Client: The target is a carrier domain-containing protein from Mycobacteriales: MTADAAVAERVRKLVYAMAPDPQGPAEDSQRLIEDLGFDSLRLMELTVVLERSFGLPRYKPEQLVGVRRVGEVIALVATALAAGEQS

The starting antibody Fv, numbered sequentially along each chain, is: VH: EVQLVQSGAEVKKPGASVKVSCKASGYTFILDMTHWVRQAPGQGLEWIGGIILLLDETKYRQKFQGRVTMTADTSTSTVYMELSSLRSEDTAVYYCAREAVYETSGGKATVVDVWGQGTLVTVSS VL: DVQVTQSPSSLSASVGDRVTITCRSSQSTEDPNGHNFLSWYLHKPGKAPQLLIYEISNRFSGVPDRFSGSGSGTDFTLTISSLQPEDFATYYCMQIVDSPLTFGQGTKVEIK

Predicted starting complex, target first:
Amino acid sequence: MTADAAVAERVRKLVYAMAPDPQGPAEDSQRLIEDLGFDSLRLMELTVVLERSFGLPRYKPEQLVGVRRVGEVIALVATALAAGEQS
Amino acid sequence: EVQLVQSGAEVKKPGASVKVSCKASGYTFILDMTHWVRQAPGQGLEWIGGIILLLDETKYRQKFQGRVTMTADTSTSTVYMELSSLRSEDTAVYYCAREAVYETSGGKATVVDVWGQGTLVTVSS
Amino acid sequence: DVQVTQSPSSLSASVGDRVTITCRSSQSTEDPNGHNFLSWYLHKPGKAPQLLIYEISNRFSGVPDRFSGSGSGTDFTLTISSLQPEDFATYYCMQIVDSPLTFGQGTKVEIK
Repeated sequence: MTADAAVAERVRKLVYAMAPDPQGPAEDSQRLIEDLGFDSLRLMELTVVLERSFGLPRYKPEQLVGVRRVGEVIALVATALAAGEQS
Repeated sequence: EVQLVQSGAEVKKPGASVKVSCKASGYTFILDMTHWVRQAPGQGLEWIGGIILLLDETKYRQKFQGRVTMTADTSTSTVYMELSSLRSEDTAVYYCAREAVYETSGGKATVVDVWGQGTLVTVSS
Repeated sequence: DVQVTQSPSSLSASVGDRVTITCRSSQSTEDPNGHNFLSWYLHKPGKAPQLLIYEISNRFSGVPDRFSGSGSGTDFTLTISSLQPEDFATYYCMQIVDSPLTFGQGTKVEIK
């Protein structure tokens, strides 16, 4: 399994475990709020869980703009890990 | 209401172990980190470690590594801290505390906001 | 480890006094995205610690406005603008930027 695939799988697992309304197979196109039932607080809790799980600094609100789907959460984490490796 | 309720005081002899419980209510217990902090007589607050169940992770302060184990029981929403090979220096009040997420005007914060009432552990010959 | 050091270790004050407590960390308590994880607690014997201030300057819910926090980098201040009888206690700063969590050694505020 590639490092990128391992990151994606772990993000999916965490999102699904935290989803108030997990339904159907986990798909990266699923919307966090509309499909999985996240509210504002649960989304913030998710970001903290991801930060802890991957050793990331705390996200600012502007870094989360446009993150609505599972696939975009995966991309957010992958981008942050790549940035940490270069510094 | 959010509460952490700890088990009662214990008296132990050197070399024994103690297991302190911390029962959580009023929140989603597995999502938050639960910390353990102690205060020995005349001393300040000292972090022992913490556990977050969702991630299946524990962290221990180095000086306690090998003597402390933190576990949880999700069916009773209870976290346990066990400290072994007790010494007189381990006499202290032991606190559990949760670290929770709050919305702020600047986004989010994590805050150690709710503490248990404390458990006095006395180690004496 | 990030060490935090408080000053003074104790002080005597009268009701109505302005009290200032300082905290210095051995490293910045700010993460790379600019969030700062410095908090202040009040602790009385036989009671659980009570959160006063989180992230330098945010008062926790229910904390009276006579409590304020300020600072940046490695230097932080808790101010009690007009000390009340219930404020005689030991005060701790705490950082959670990096494990282990560390507390200042405490500042005991006593009745003069």

Consultant: All structures and binding outcomes here are computer predictions, with none measured in a laboratory.

Client: What does VH E103F do?

Consultant: VH E103, in CDR-H3, hydrogen-bonds to target S40 and rests against M44. The predicted effect is strongly negative, and the antibody can no longer be placed reliably on the target. Phenylalanine is bulkier and cannot form that hydrogen bond, either of which may explain the loss. The starting design stays.

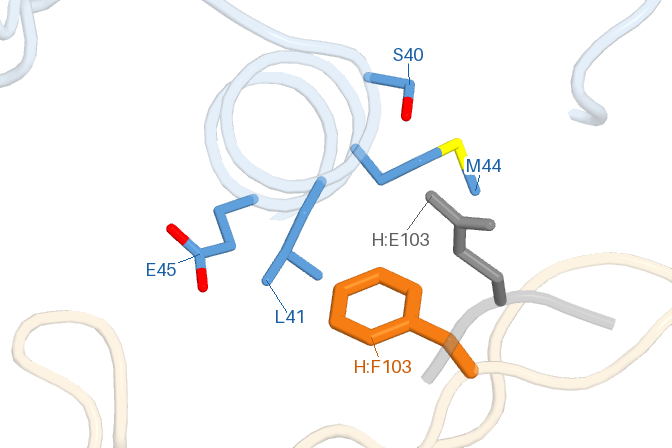
VH E103F is shown with the old side chain in gray, the new one in orange, and target S40, L41, M44 and E45 in blue. Dashes in these pictures mark polar contacts in a single prediction; the text follows the consensus of the predictions, so the two can differ.

Client: What about VH L31I?

Consultant: This CDR-H1 leucine lies against target M18 and R42. The predicted effect is positive, making this the best design so far. Isoleucine touches the same residues, so the contacts don't explain the gain, though its different branching may fit the surface more closely.

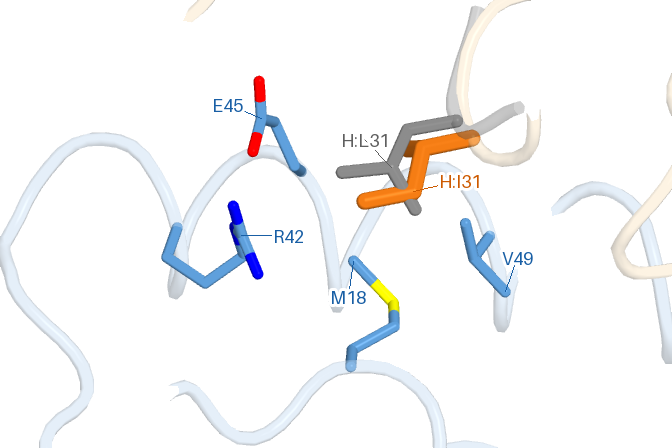
VH L31I is shown beside target M18, R42, E45 and V49.

Client: With that carried forward, how does VH G107S + VL N33L fare?

Consultant: VH G107 only grazes target M44 and P61, while VL N33, in CDR-L1, hydrogen-bonds with target K60 and the backbone of R58. The pair has a negative predicted effect and is dropped. The serine just brushes target M44. The leucine lies against target R58, Y59 and K60 without hydrogen bonding, and VL D31 trades its bond to the R58 backbone for a salt bridge. This target loop may prefer polar partners, but neither swap is tested alone.

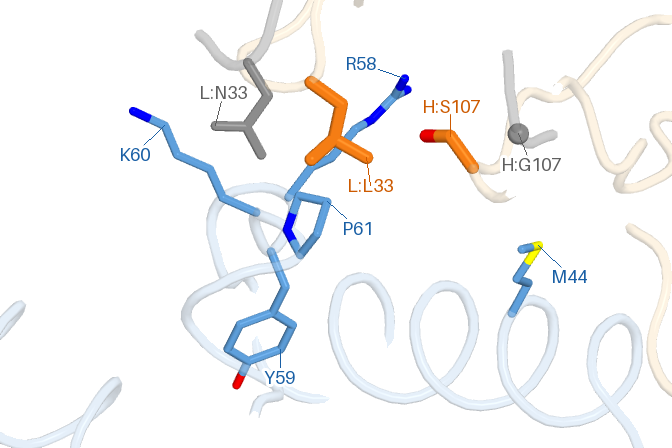
VH G107S + VL N33L is shown near target M44, R58, Y59, K60 and P61, with the old binder laid onto the new pose.

Client: And VL H35N + VL F37Y?

Consultant: Both CDR-L1 residues sit against target R58. The predicted effect is neutral, so the best design so far stands. The replacements keep that contact and add hydrogen bonds, asparagine to target K60 and tyrosine to R58, while VL N33 loses its packing against R58. The new bonds may only repay the cost of taking polar groups out of water.

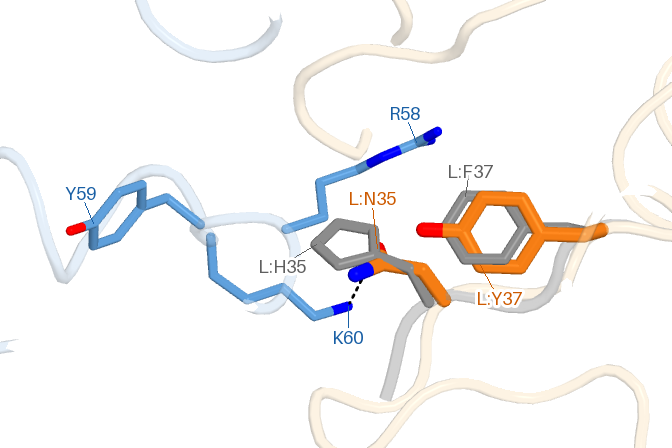
VL H35N + VL F37Y is shown with target R58, Y59 and K60.

Client: What happens with VH I31L + VH L55I + VH V101D?

Consultant: VH I31 touches target M18 and R42, VH L55 in CDR-H2 meets L14, R52 and S53, and VH V101 in CDR-H3 covers M44, E45 and V48. Here the predicted effect is sharply negative, with no dependable binding geometry. Returning to leucine undoes an earlier gain, and the aspartate probably hurts by bringing a negative charge beside target E45 and its hydrophobic neighbors.

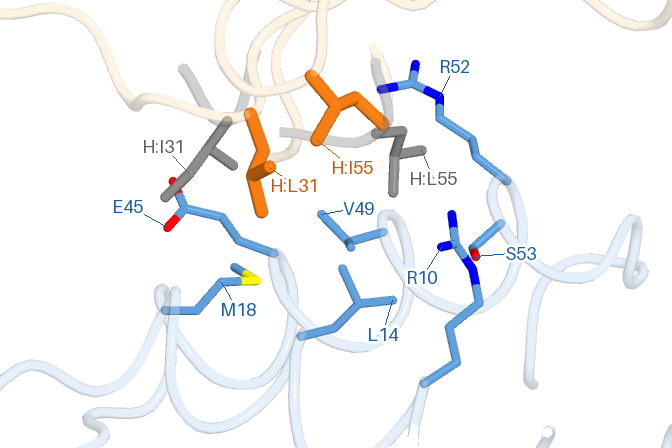
VH I31L + VH L55I is laid onto the earlier design's pose near target L14, M18, E45, R52 and S53.

Client: What does VL F37Y do by itself?

Consultant: The phenylalanine leans on target R58, and the swap leaves predicted binding about the same, so it is not kept. Tyrosine adds a hydrogen bond to that arginine. However, VL D31 loses its bond to the R58 backbone and VH M33 loses contact with target R52, which may cancel the benefit.

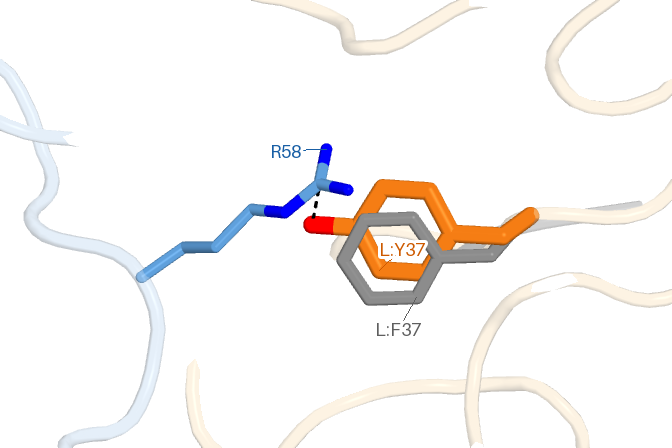
VL F37Y is shown next to target R58.

Client: How about VH V101W + VL H35D + VL F37D?

Consultant: The valine covers target M44, E45 and V48, and both VL rings touch R58. This design's predicted effect is negative, and it is set aside. Tryptophan additionally reaches target L41, both aspartates form salt bridges with R58, and VL D35 also pairs with K60. Contacts shift around VH I31 and VH L54 as well. The tryptophan's bulk or the loss of the VL rings may outweigh the new charge pairs.

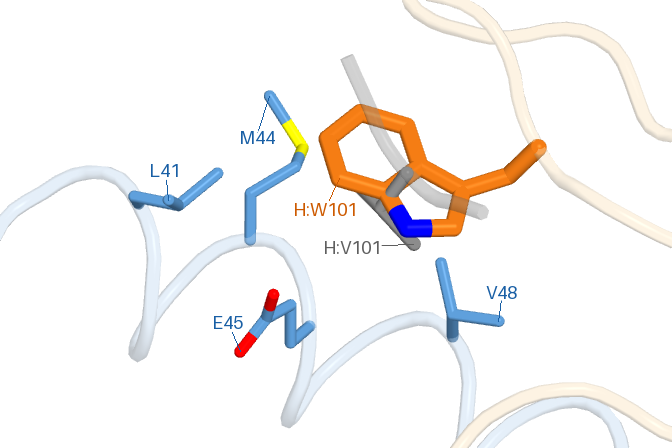
VH V101W is shown with target L41, M44, E45 and V48.

Client: What comes of VH L55S + VH E99T + VL D31Q?

Consultant: VH L55 contacts target L14, R52 and S53, VH E99 in CDR-H3 forms a salt bridge with R52, and VL D31 bonds to the R58 backbone. A large negative effect is predicted, and the complex is too uncertain to read contacts from. Removing both the packing and the charge partner of target R52 is a plausible cause.

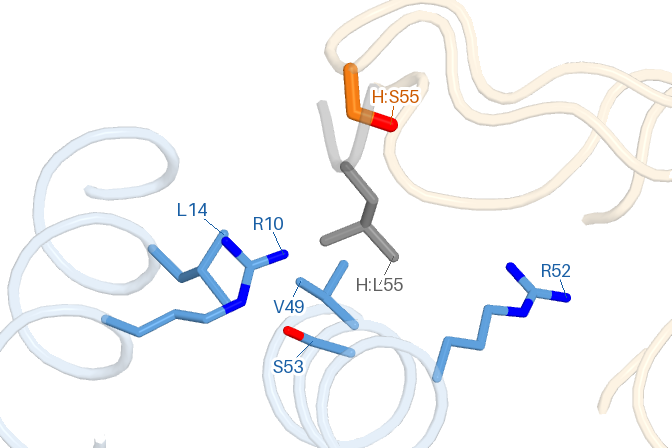
VH L55S is laid onto the earlier design's pose beside target R10, L14, V49, R52 and S53.

Client: And VH E103W?

Consultant: In the best design so far, this glutamate hydrogen-bonds to target S40 and the L41 backbone, and touches L41 and M44. The predicted effect is strongly negative, with no trustworthy placement. Together with the phenylalanine result, this suggests that the site suits a flexible, acidic side chain much better than a large ring.

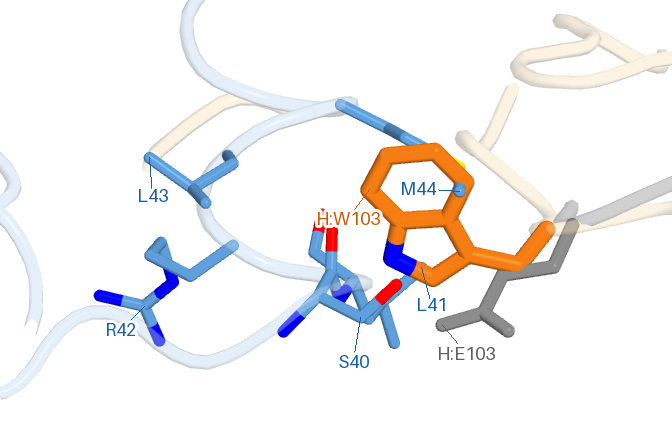
VH E103W is laid onto the earlier design's pose beside target S40 through M44.

Client: What about VH Y102F + VH K108R?

Consultant: Within CDR-H3, Y102 has no lasting target contact. VH K108 forms a salt bridge with target E51, hydrogen-bonds with T47 and R58, and lies along M44 and V48. Although both swaps look conservative, their predicted effect is heavily negative, and no convincing complex emerges. Arginine's broader tip may not fit where lysine does, or the tyrosine hydroxyl may support the loop's shape.

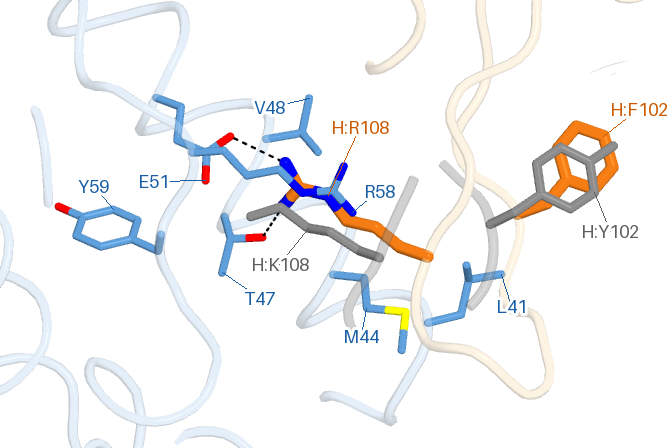
VH Y102F + VH K108R is shown near target M44, T47, V48, E51 and R58.

Client: How does VH T28N + VH D32L fare?

Consultant: Both are in CDR-H1, where T28 skims target R42 and D32 sits near the like charge of target E45. The predicted effect is strongly positive, and this becomes the best design so far. The asparagine remains peripheral, while the leucine settles against target V48. VH I31 gains contact with target E45, although VH M33 loses R52 and VH L55 loses R52 and S53. Replacing charge repulsion with hydrophobic contact is the likeliest reason, though neither swap is isolated.

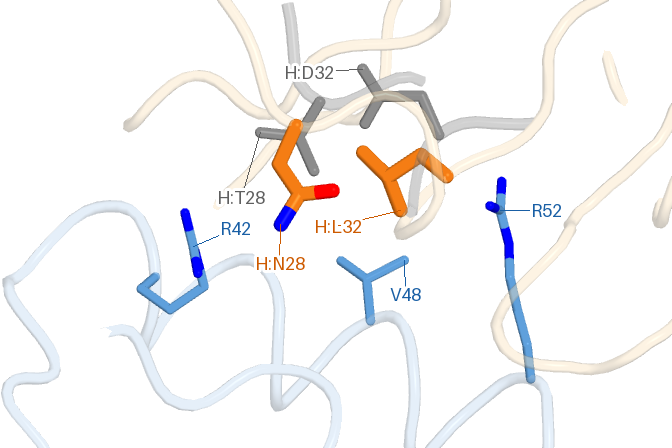
VH T28N + VH D32L is shown with target R42, V48 and R52.

Client: From there, what does VH L32Y + VL E55Y do?

Consultant: VH L32 touches target V48, and VL E55, in CDR-L2, forms a salt bridge with R58. The predicted effect is negative by a wide margin, so neither swap is kept. VH Y32 leaves target V48 and hydrogen-bonds to E45, while VL Y55 makes no consistent contact. VH I31 also loses target R42 and E45. The missing salt bridge and disturbed packing could both contribute.

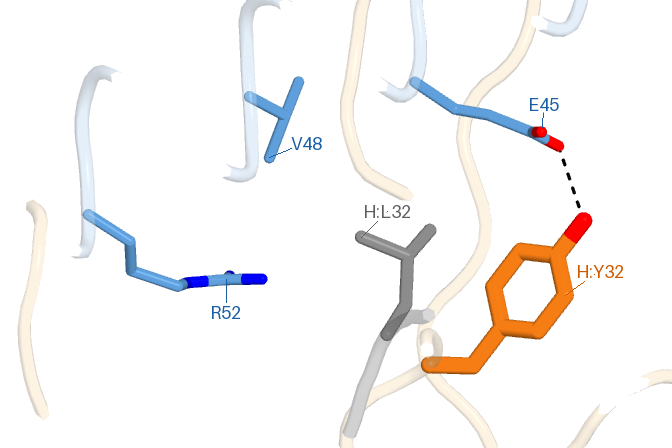
VH L32Y is shown beside target E45, V48 and R52.

Client: And VH I31V + VH E99G?

Consultant: VH I31 now meets target M18, R42 and E45, and VH E99 pairs with R52. This design has a strongly negative predicted effect, leaving its position on the target unresolved. Glycine removes the charge and may loosen CDR-H3, while the shorter valine may cover less surface.

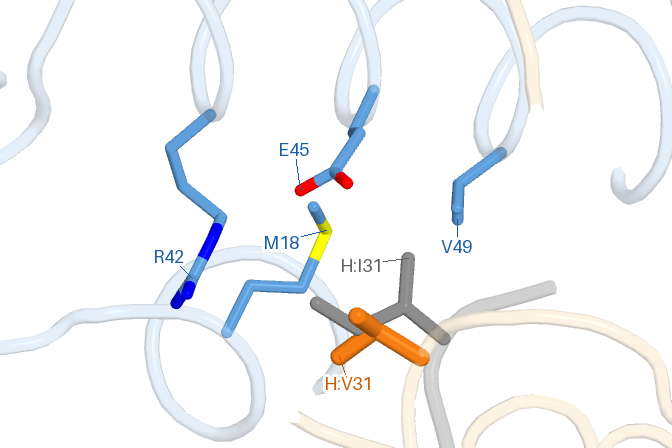
VH I31V is laid onto the earlier design's pose near target M18, R42, E45 and V49.

Client: What about VH I31W + VH L54Y + VH E99W?

Consultant: VH I31 and VH E99 have those same partners, and VH L54, in CDR-H2, nestles against target L14, M18 and V49. Again the predicted effect is sharply negative, with no reliable arrangement. The large rings may crowd the target's helices. Every design lacking VH E99 fares this badly, which points to its salt bridge, although each carries other swaps.

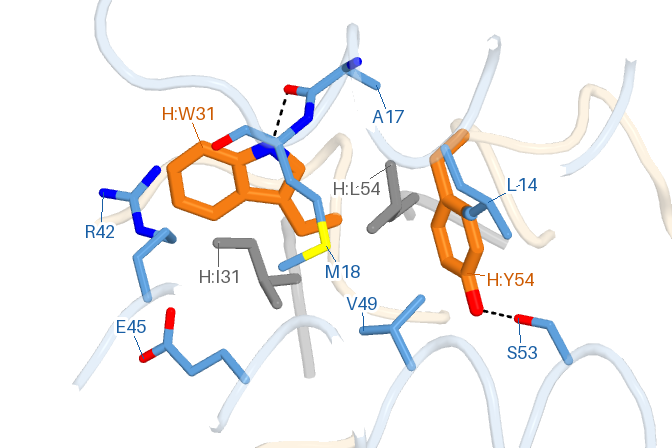
VH I31W + VH L54Y is shown near target L14, M18, R42, E45 and V49.

Client: How does VH T110L + VL F37Y + VL P100T fare?

Consultant: VH T110, in CDR-H3, only brushes target V48 and R52. VL F37 rests on target R58, and VL P100, in CDR-L3, has no stable contact. A positive effect is predicted, so all three swaps are kept. The leucine sits against target V48, the tyrosine stays on R58, and the threonine finds no regular partner. VH I52 and VH L55 gain contact with target R52, and VL H35 with E51, while VH K108 loses its backbone bond to R58. Since VL F37Y alone is neutral in an earlier design, better coverage of target V48 is a reasonable explanation, but replacing the proline may also matter.

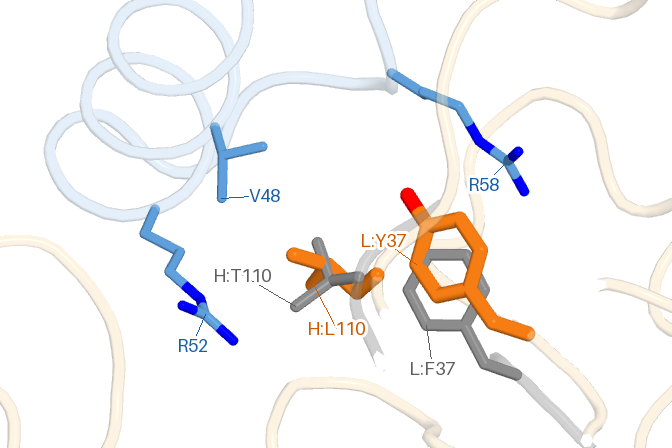
VH T110L + VL F37Y is shown with target V48, R52 and R58.

Client: Which design is best overall?

Consultant: That one, with predicted binding far better than the start. It carries VH T28N + VH L31I + VH D32L + VH T110L + VL F37Y + VL P100T: VH: EVQLVQSGAEVKKPGASVKVSCKASGYNFIILMTHWVRQAPGQGLEWIGGIILLLDETKYRQKFQGRVTMTADTSTSTVYMELSSLRSEDTAVYYCAREAVYETSGGKALVVDVWGQGTLVTVSS VL: DVQVTQSPSSLSASVGDRVTITCRSSQSTEDPNGHNYLSWYLHKPGKAPQLLIYEISNRFSGVPDRFSGSGSGTDFTLTISSLQPEDFATYYCMQIVDSTLTFGQGTKVEIK

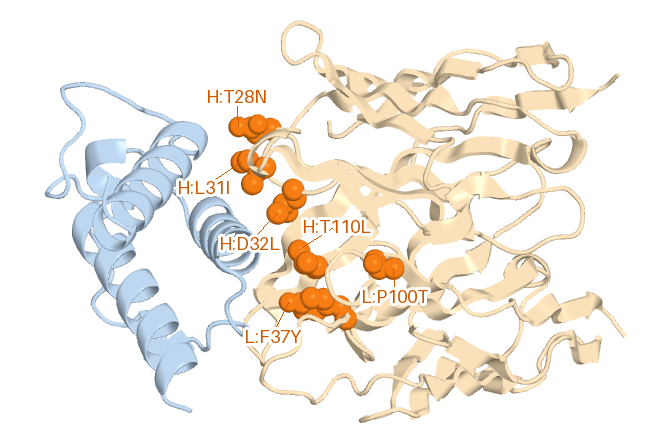
The whole final complex is shown with the target in pale blue, the binder in pale orange, and side chains that differ from the start as orange spheres.

Client: What does this target want from a binder?

Consultant: The predictions favor branched hydrophobic side chains over the helical surface formed by target L14, M18, M44, V48 and V49. In VH, that means I31, L32, L54, L55, V101 and L110. Around that patch they favor matched charges: VH E99 with target R52, VH K108 with target E51, and VL E55 with target R58. They also favor glutamate at VH 103, and accept either phenylalanine or tyrosine at VL 37.

They disfavor large rings at VH 103. Less certainly, because those swaps come in groups, they disfavor acidic residues at VH 32 or 101 near target E45, and any replacement of the salt-bridging residues, even lysine by arginine. Extra hydrogen bonds to target R58 and K60 bring no predicted gain by themselves.